User: How can an antibody grip a site crowded with lysines and arginines, whose charged tips sit on long, flexible hydrocarbon stems?

The target is a bacterial growth inhibitor: MPLTFHPHPGMVLICDFNTGFKAPEMIKRRPVVVISPRPRRTNQLCTIVPLSTTAPNPVEPFHHRMDRRSLPGKLARKETWAKCDMLATVSLERLDRVMVGKEPTGKRIYIAQQVLDEDFEAIRRGVMIALGVINPA

The starting antibody Fv is: VH: QITLKESGPTLVKPTQTLTLTCTFSGFSLDSDYVEISWIRQPPGKALEWLASIDWDDDKENNPSLKSRLTVTKDTSKNQVVLTMTNMDPVDTATYYCARMTYKDPNILIIGVWGQGTLVTVSS VL: DIQMTQSPSSLSTSVGDRVTITCRASQGIYYFLAWYQQKPGKAPKLLIYAASNLHSGVASRFSGSGSGTDFTFTISSLQPEDVATYFCQQDASYPFTFGQGTKLEIK

Folding the sequences together gives this model.
């Protein structure tokens, strides 16, 4: 389902990396955290950081282990990492909301989960480290 | 009304394979975004979660039993099937299937259980 | 695996008394904790989910509190029908794990 609005920073969404991305870039459909601010006029783009249930080996300063409470539904039950060095700017056409259920009427239930402030701050810090803007402590 | 019922053999010999069926009504696993878990309870002991299967065919197995467990679903029959290989007397337990649902934002509810079926493993 | 440790293992008290049962997780599980009641020969019945939320149809004398590693289940005024085994369960991480249970009896 295409989005009907420009996503807010901190939202957890699903991104389709299947078309135009090549390994070792992120491929497949994956959860992401939006990190770019919402513009006054949508340019149909946002910057995201992908989430992965594959623990990094080795763990680098730009990797962040997510608080389970930031994650929607079943994803909250899996150890999940933000891979901040794999940030990307994508078309909103690649993004879907996380689907968590269905009403008795058949209408799909979507969640507009935002990550905890601590996780968002850690992800932004991880991006700055990955870009060489700041050094790890 | 939502119901689940476990069915299968009540007596199994050591080394045999156990197959249990959870038949449910009042919901659709796929279209209602439901997850089904298998949970067992040895007599007088704690409950042990075994395996689950969800609407996307995403499966989880207890790693202590992982090679012995297979869980499958048949949405057209409203059934989930547990297969457990190489049964041993320590596997004697009451086996339950249970309905798992997610509530916003990330709350899990295991709100409806079958009545359970006792499986005895004995020579 | 996350281990769940309950205390006490059994408890005998009088009708009308306040009952407190504790549960400790071997690592932080935030609020991902449920409490169940089980009567002999019956399937477990969900009482409390997400540490403190009363499940639909459950009497208001039941409550839960806590977060992180330490959780408390309370019956404010014990009733005769509350004779059962009570146990906690974490749903923060697979495999989901259960406490050993607290057997509650009336003197």
């Amino acid at each position: 389902m295409p989005l009907t609005f420009h996503p807010h920073p901190g939202m957890v969404l699903i991104c389709d990396f299947n078309t135009g991305f090549k390994a070792p870039e992120m491929i497949k459909r994956r959860p992401v955290v939006v990190i770019s601010p919402r513009p006054r006029r949508t340019n149909q783009l946002c910057t995201i950081v992908p989430l992965s249930t594959t623990a990094p080996n080795p763990v680098e300063p730009f990797h962040h282990r997510m608080d389970r409470r930031s994650l929607p539904g079943k994803l909250a039950r899996k150890e999940t990492w933000a891979k901040c060095d794999m940030l990307a700017t994508v078309s909103l056409e690649r993004l879907d909301r996380v689907m968590v259920g269905k009403e008795p009427t058949g209408k799909r239930i979507y969640i507009a989960q935002q990550v905890l402030d601590e996780d968002f701050e850690a992800i932004r810090r991880g991006v700055m480290i990955a870009l060489g803007v700041i050094n790890p402590a | 009304q939502i119901t689940l019922k476990e069915s299968g053999p009540t007596l199994v010999k050591p080394t045999q394979t156990l197959t249990l069926t959870c038949t449910f009504s009042g919901f659709s696993l796929d279209s209602d975004y439901v997850e089904i878990s298998w949970i067992r309870q040895p007599p007088g002991k704690a409950l042990e979660w075994l395996a689950s299967i969800d609407w996307d065919d995403d499966k989880e197995n207890n790693p202590s039993l992982k090679s012995r467990l297979t869980v499958t679903k048949d949405t057209s029959k409203n059934q989930v099937v547990l297969t457990m290989t190489n049964m041993d007397p320590v596997d004697t337990a009451t086996y339950y299937c249970a309905r798992m649902t997610y509530k916003d934002p990330n709350i899990l509810i295991i709100g409806v259980w079958g009545q359970g079926t006792l499986v005895t493993v004995s020579s | 695996d996350i281990q769940m440790t309950q205390s006490p293992s059994s408890l005998s008290t009088s009708v009308g008394d306040r009952v407190t049962i504790t549960c400790r997780a071997s690592q932080g599980i935030y609020y991902f904790l449920a409490w169940y009641q089980q009567k002999p020969g019956k399937a477990p019945k969900l009482l409390i989910y997400a540490a403190s939320n009363l499940h639909s149809g459950v009497a208001s004398r039941f409550s839960g509190s806590g977060s992180g590693t330490d959780f408390t289940f309370t019956i404010s005024s014990l009733q005769p029908e509350d004779v059962a085994t009570y146990f906690c369960q974490q749903d923060a991480s697979y495999p989901f794990t259960f406490g050993q249970g607290t057997k509650l009896e009336i003197k």

Advisor: Acidic residues can pair with the tips, while nonpolar ones can lie along the stems. All structures here are model-generated, and the binding effects are predicted from them, not measured. Numbering is sequential along each chain; antibody residues are marked VH or VL, and unmarked residues are the target's.

User: What happens with VH Y102R and VL F32P?

Advisor: Predicted affinity is much lower. In the parent, meaning the best design so far, VH Y102 in CDR-H3 lies against G73, K74 and R77, and VL F32 in CDR-L1 also meets R77. The candidate has no reliable pose. Removing both rings and adding positive charge probably suits this basic patch poorly.

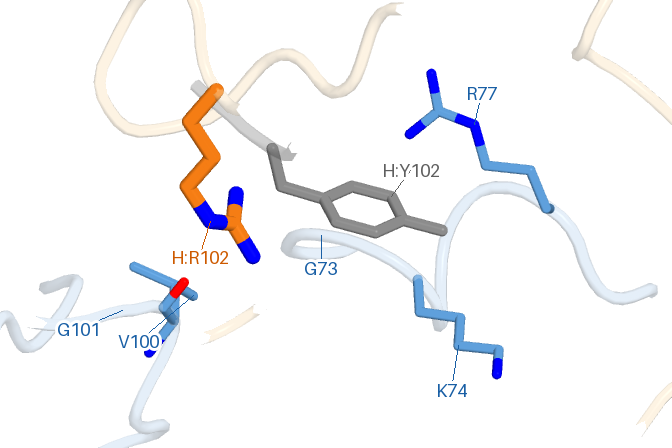
VH Y102R is overlaid on the parent's pose, with the old side chain gray, the new one orange, and target residues including G73, K74 and R77 blue. Only one of the repeated predictions is pictured each time, with dashes for its possible hydrogen bonds; the discussion ignores those that don't recur across predictions.

User: And VL Y31F with VL D91A?

Advisor: Predicted binding is greatly reduced. VL Y31 has no steady contact, but VL D91 in CDR-L3 holds R77 through a salt bridge and a backbone hydrogen bond. The new contacts are uncertain, though alanine cannot form that bridge.

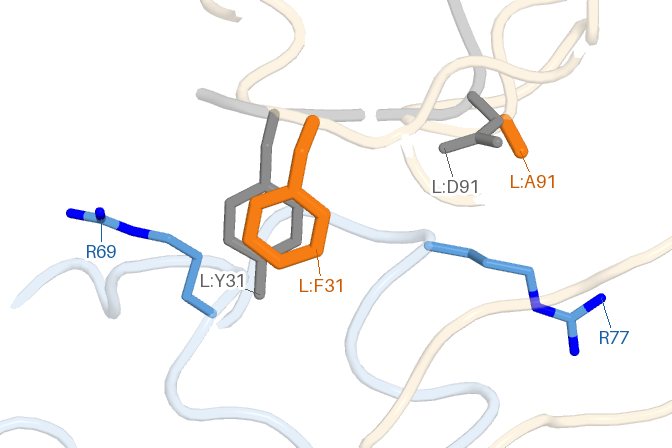
VL D91A and VL Y31F appear with R69 and R77.

User: What about VH Y102Q and VH P105S?

Advisor: The pair is predicted to diminish binding. Glutamine gives up the aromatic ring, and serine may loosen the loop where VH P105 makes a backbone hydrogen bond to G73. Without a dependable pose, both explanations are tentative.

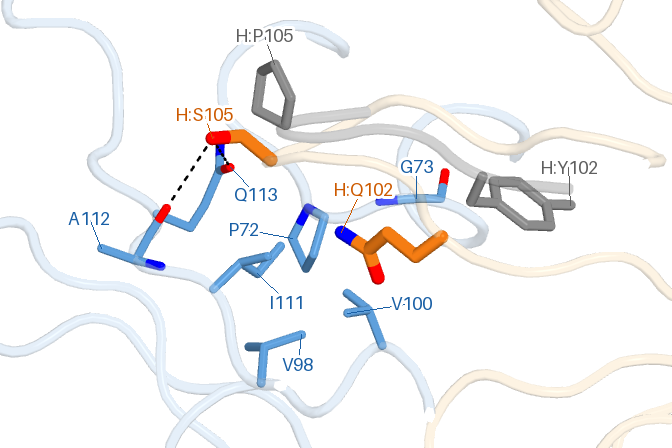
VH Y102Q and VH P105S are shown near P72, G73 and V100.

User: How do VH I107Y and VH L108Y fare?

Advisor: Predicted affinity is lower. Both original CDR-H3 residues only graze R77. Two tyrosines may crowd the loop, but their placement is unresolved.

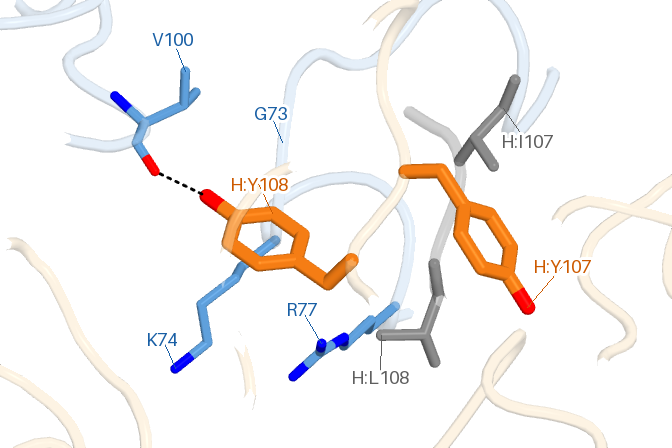
VH I107Y and VH L108Y appear with G73, K74 and R77.

User: What do VH S31L and VH D104S do?

Advisor: Predicted binding is essentially unchanged, so the starting design remains the parent. VH S31 in CDR-H1 has a backbone hydrogen bond to K102, whereas leucine merely brushes K102, E103 and P104. VH D104S in CDR-H3 loses a faint contact with I111. Other changes may offset each other: VH W55 gains packing against M99, while VH D58 loses its salt bridge to K78.

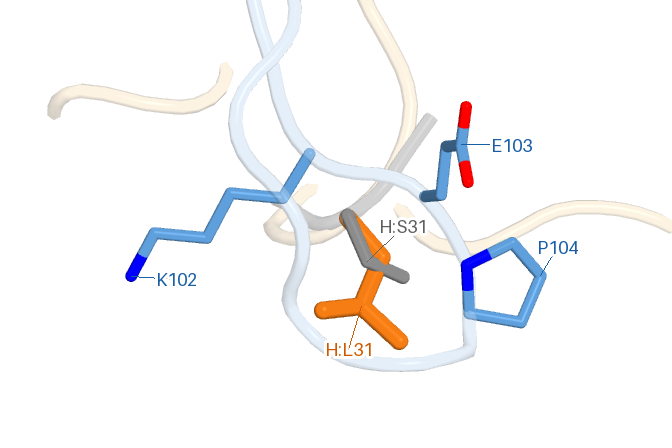
VH S31L is shown near K102, E103 and P104, with the parent overlaid on the new pose.

User: And VH P105N with VH N106E?

Advisor: Predicted affinity is far lower. VH N106 hydrogen-bonds to the L71 backbone, rests against P72 and A76, and bonds to R77 through its own backbone. No trustworthy pose emerges. Glutamate lacks asparagine's side-chain hydrogen-bond donor, and losing proline may also reshape the loop.

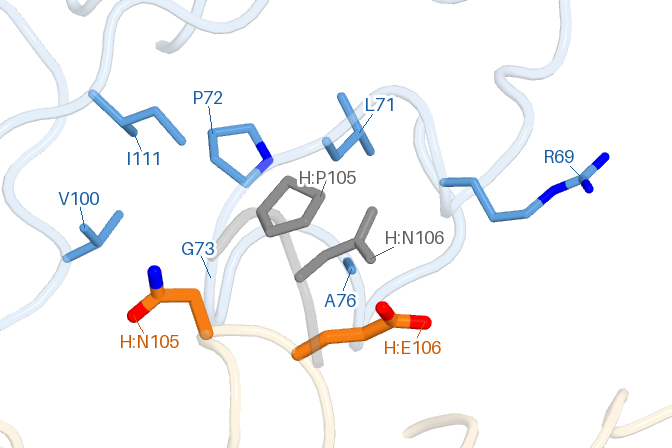
VH P105N and VH N106E appear with L71, P72, G73 and A76.

User: What about VH S31T and VH I107G?

Advisor: Predicted binding is improved, and this candidate becomes the parent. Threonine loses the K102 bond and skims M99; glycine, like isoleucine, hardly meets R77. VH N106 gains hydrogen bonds to R77 and the G73 backbone but leaves A76, and VH P105 loses its G73 bond. Glycine may let the loop settle differently, although neither substitution is isolated.

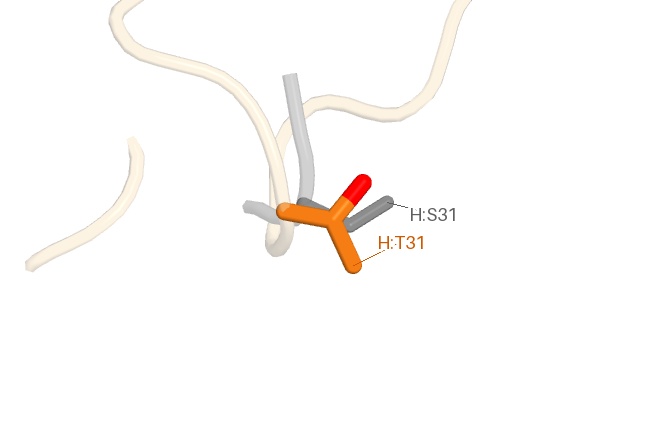
VH S31T is shown with the previous parent overlaid on the new pose and no target residue close enough to draw.

User: How about VH N106S and VL D91N?

Advisor: They are predicted to diminish binding sharply. The geometry is uncertain, but serine may be too short to reach the L71 and G73 backbones, and asparagine removes the negative charge facing R77.

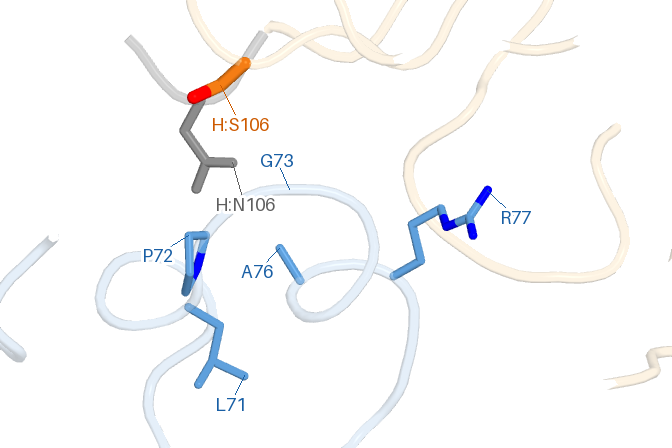
VH N106S appears with L71, G73 and R77.

User: What follows from VL Y30E and VL F32E?

Advisor: Predicted binding is strongly reduced. In the parent, VL Y30 lies against R69, and VL F32 against R68, A76 and R77. The candidate cannot be placed reliably, but complementary charge apparently does not replace the broad surfaces of these rings.

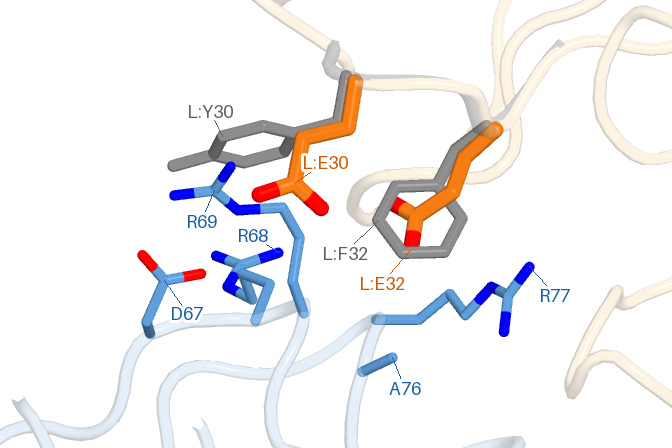
VL Y30E and VL F32E are overlaid on the parent's pose near R68, R69 and R77.

User: And VH D104Y with VL Y30W?

Advisor: Predicted affinity is much lower. VH D104 sits at the edge of Y110 and I111, while VL Y30 meets R69. Either larger replacement might fit badly, though there is no firm pose to show it.

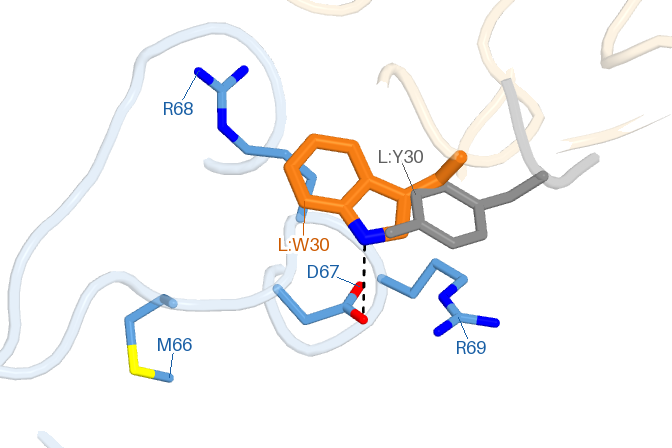
VL Y30W is shown with D67, R68 and R69.

User: What does VL A92L do alone?

Advisor: It is predicted to boost binding and is carried forward. This CDR-L3 position keeps its backbone hydrogen bond to R68, and leucine adds packing against that helical residue, plausibly along its stem. VL Y30 also gains contact with D67, although the salt bridge from VH D58 to K78 disappears.

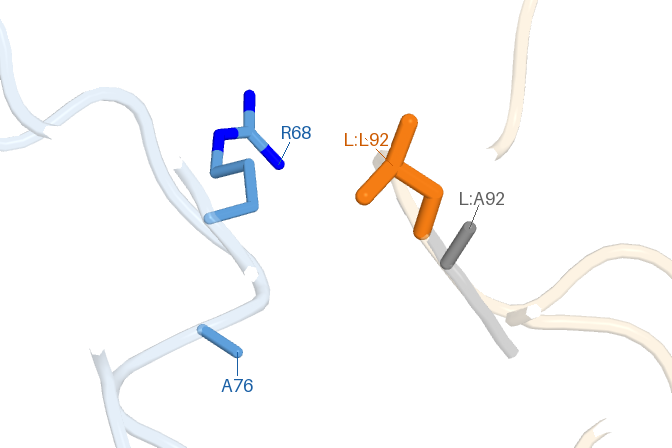
VL A92L appears with R68 and A76.

User: What about VH D104L and VH L108W?

Advisor: Predicted binding is greatly reduced. Packing on I111 fades with the new leucine. Tryptophan presses against K74 and R77, where VH L108 only grazes R77, but K74 loses its salt bridge with VH D58 and its packing with VH E35 and VH Y102. The bulky ring may displace more valuable contacts than it adds.

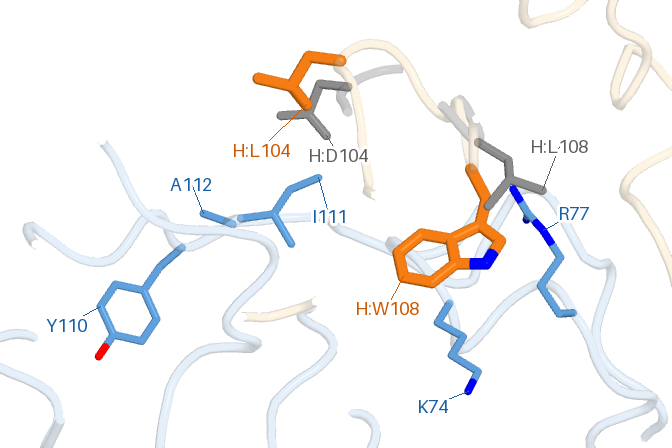
VH L108W and VH D104L are shown with K74, R77 and I111.

User: And VH E35D with VL F96E?

Advisor: This candidate's predicted affinity is far lower. VH E35 packs against K74 and forms a salt bridge with it, while VL F96 flanks R77. The new arrangement is unclear; aspartate may fall short of K74, and glutamate removes an aromatic wall beside R77.

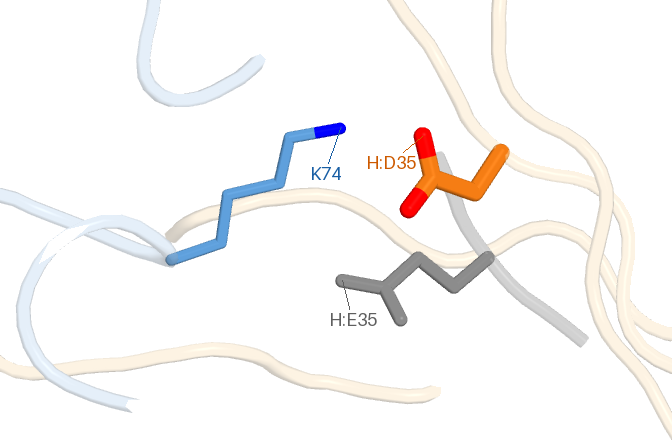
VH E35D appears with K74.

User: How do VH D58R and VH L108D fare?

Advisor: They are predicted to diminish binding severely. VH D58 in CDR-H2 pairs with K74, which arginine would probably repel. VH L108D also puts a charge at a nonpolar position near R77. No credible pose separates their effects.

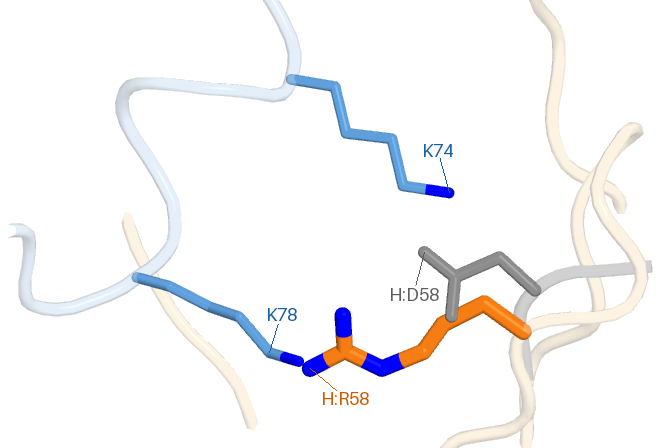
VH D58R is overlaid on the parent's pose near K74 and K78.

User: What about VL L92I and VL Y94N?

Advisor: Predicted binding is sharply reduced. VL L92 rests on R68, and VL Y94 on R77 and K78. The candidate's contacts are unresolved, but isoleucine branches closer to the backbone and asparagine offers less surface, so either could spoil the packing.

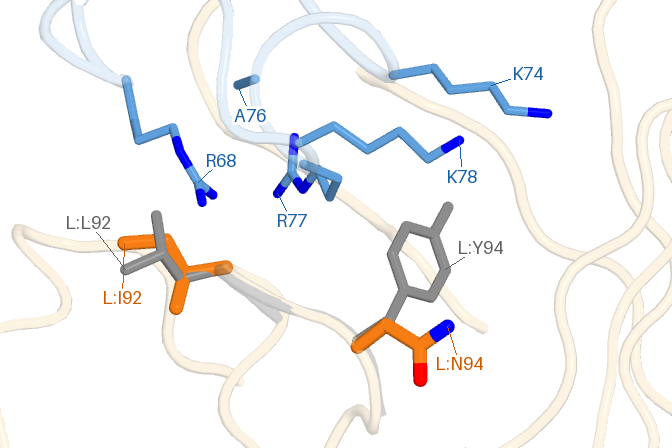
VL L92I and VL Y94N are overlaid on the parent's pose near R68, R77 and K78.

User: And VL D91S alone?

Advisor: Predicted affinity is much lower. Serine keeps the backbone hydrogen bond to R77 but loses the salt bridge. This isolated substitution points to the charge as important, consistent with the candidates carrying alanine or asparagine here.

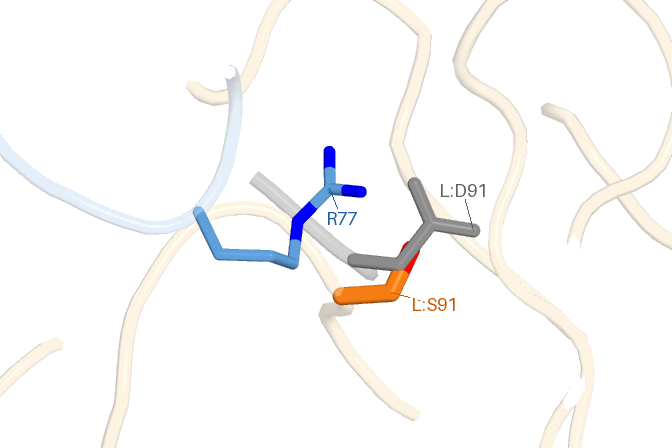
VL D91S is shown with R77.

User: What happens with VH L29F and VH D104S?

Advisor: Predicted affinity is higher, and both are kept. Neither residue at VH position 29 in CDR-H1 steadily contacts the target, and serine weakens packing on I111, so direct contacts do not explain the gain. VH D32 newly meets K102, perhaps through a shift in CDR-H1, but neither substitution can take sole credit.

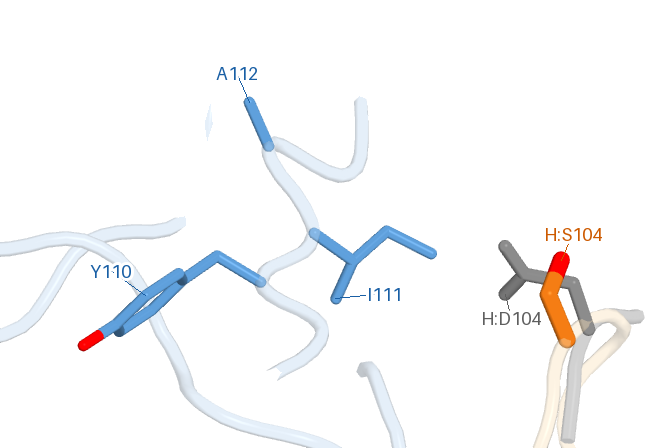
VH D104S appears with Y110, I111 and A112.

User: Which design is best overall?

Advisor: That last candidate, whose sequence is: VH: QITLKESGPTLVKPTQTLTLTCTFSGFSFDTDYVEISWIRQPPGKALEWLASIDWDDDKENNPSLKSRLTVTKDTSKNQVVLTMTNMDPVDTATYYCARMTYKSPNGLIIGVWGQGTLVTVSS VL: DIQMTQSPSSLSTSVGDRVTITCRASQGIYYFLAWYQQKPGKAPKLLIYAASNLHSGVASRFSGSGSGTDFTFTISSLQPEDVATYFCQQDLSYPFTFGQGTKLEIK

It carries VH L29F, VH S31T, VH D104S, VH I107G and VL A92L. Its interface is confidently modelled, and its predicted affinity is far higher than the starting design's.

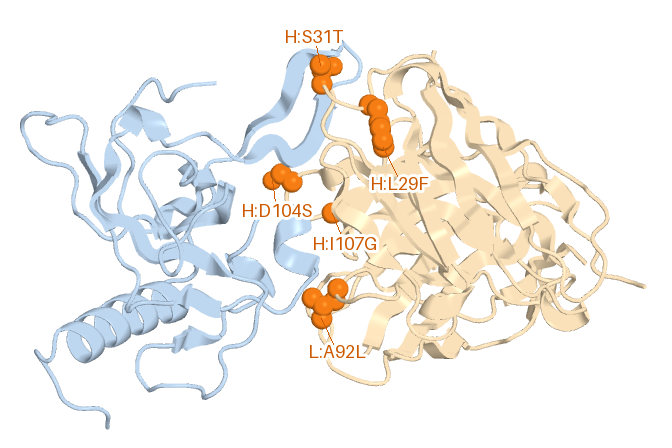
The final complex shows the target in pale blue, the binder in pale orange, and side chains differing from the start as orange spheres.

User: What does this target want from a binder?

Advisor: The predictions favor precisely placed acids: VL D91 at R77, and VH E35, VH D54 and VH D58 around K74. VH E60 and VH D32 add untested salt bridges to K78 and K102. They also favor aromatic rings around R77, from VH Y102, VL F32, VL Y94 and VL F96, with VL Y30 against R69. Leucine at VL 92 suits R68, and the amide of VH N106 suits the target backbone near L71.

They disfavor neutralizing VL D91, placing positive charge near K74, trading the rings for polar residues, and adding bulky aromatics at VH 104, 107 or 108. Most of these lessons come from paired substitutions, so the clearest preferences are the acid at VL 91 and the leucine beside it.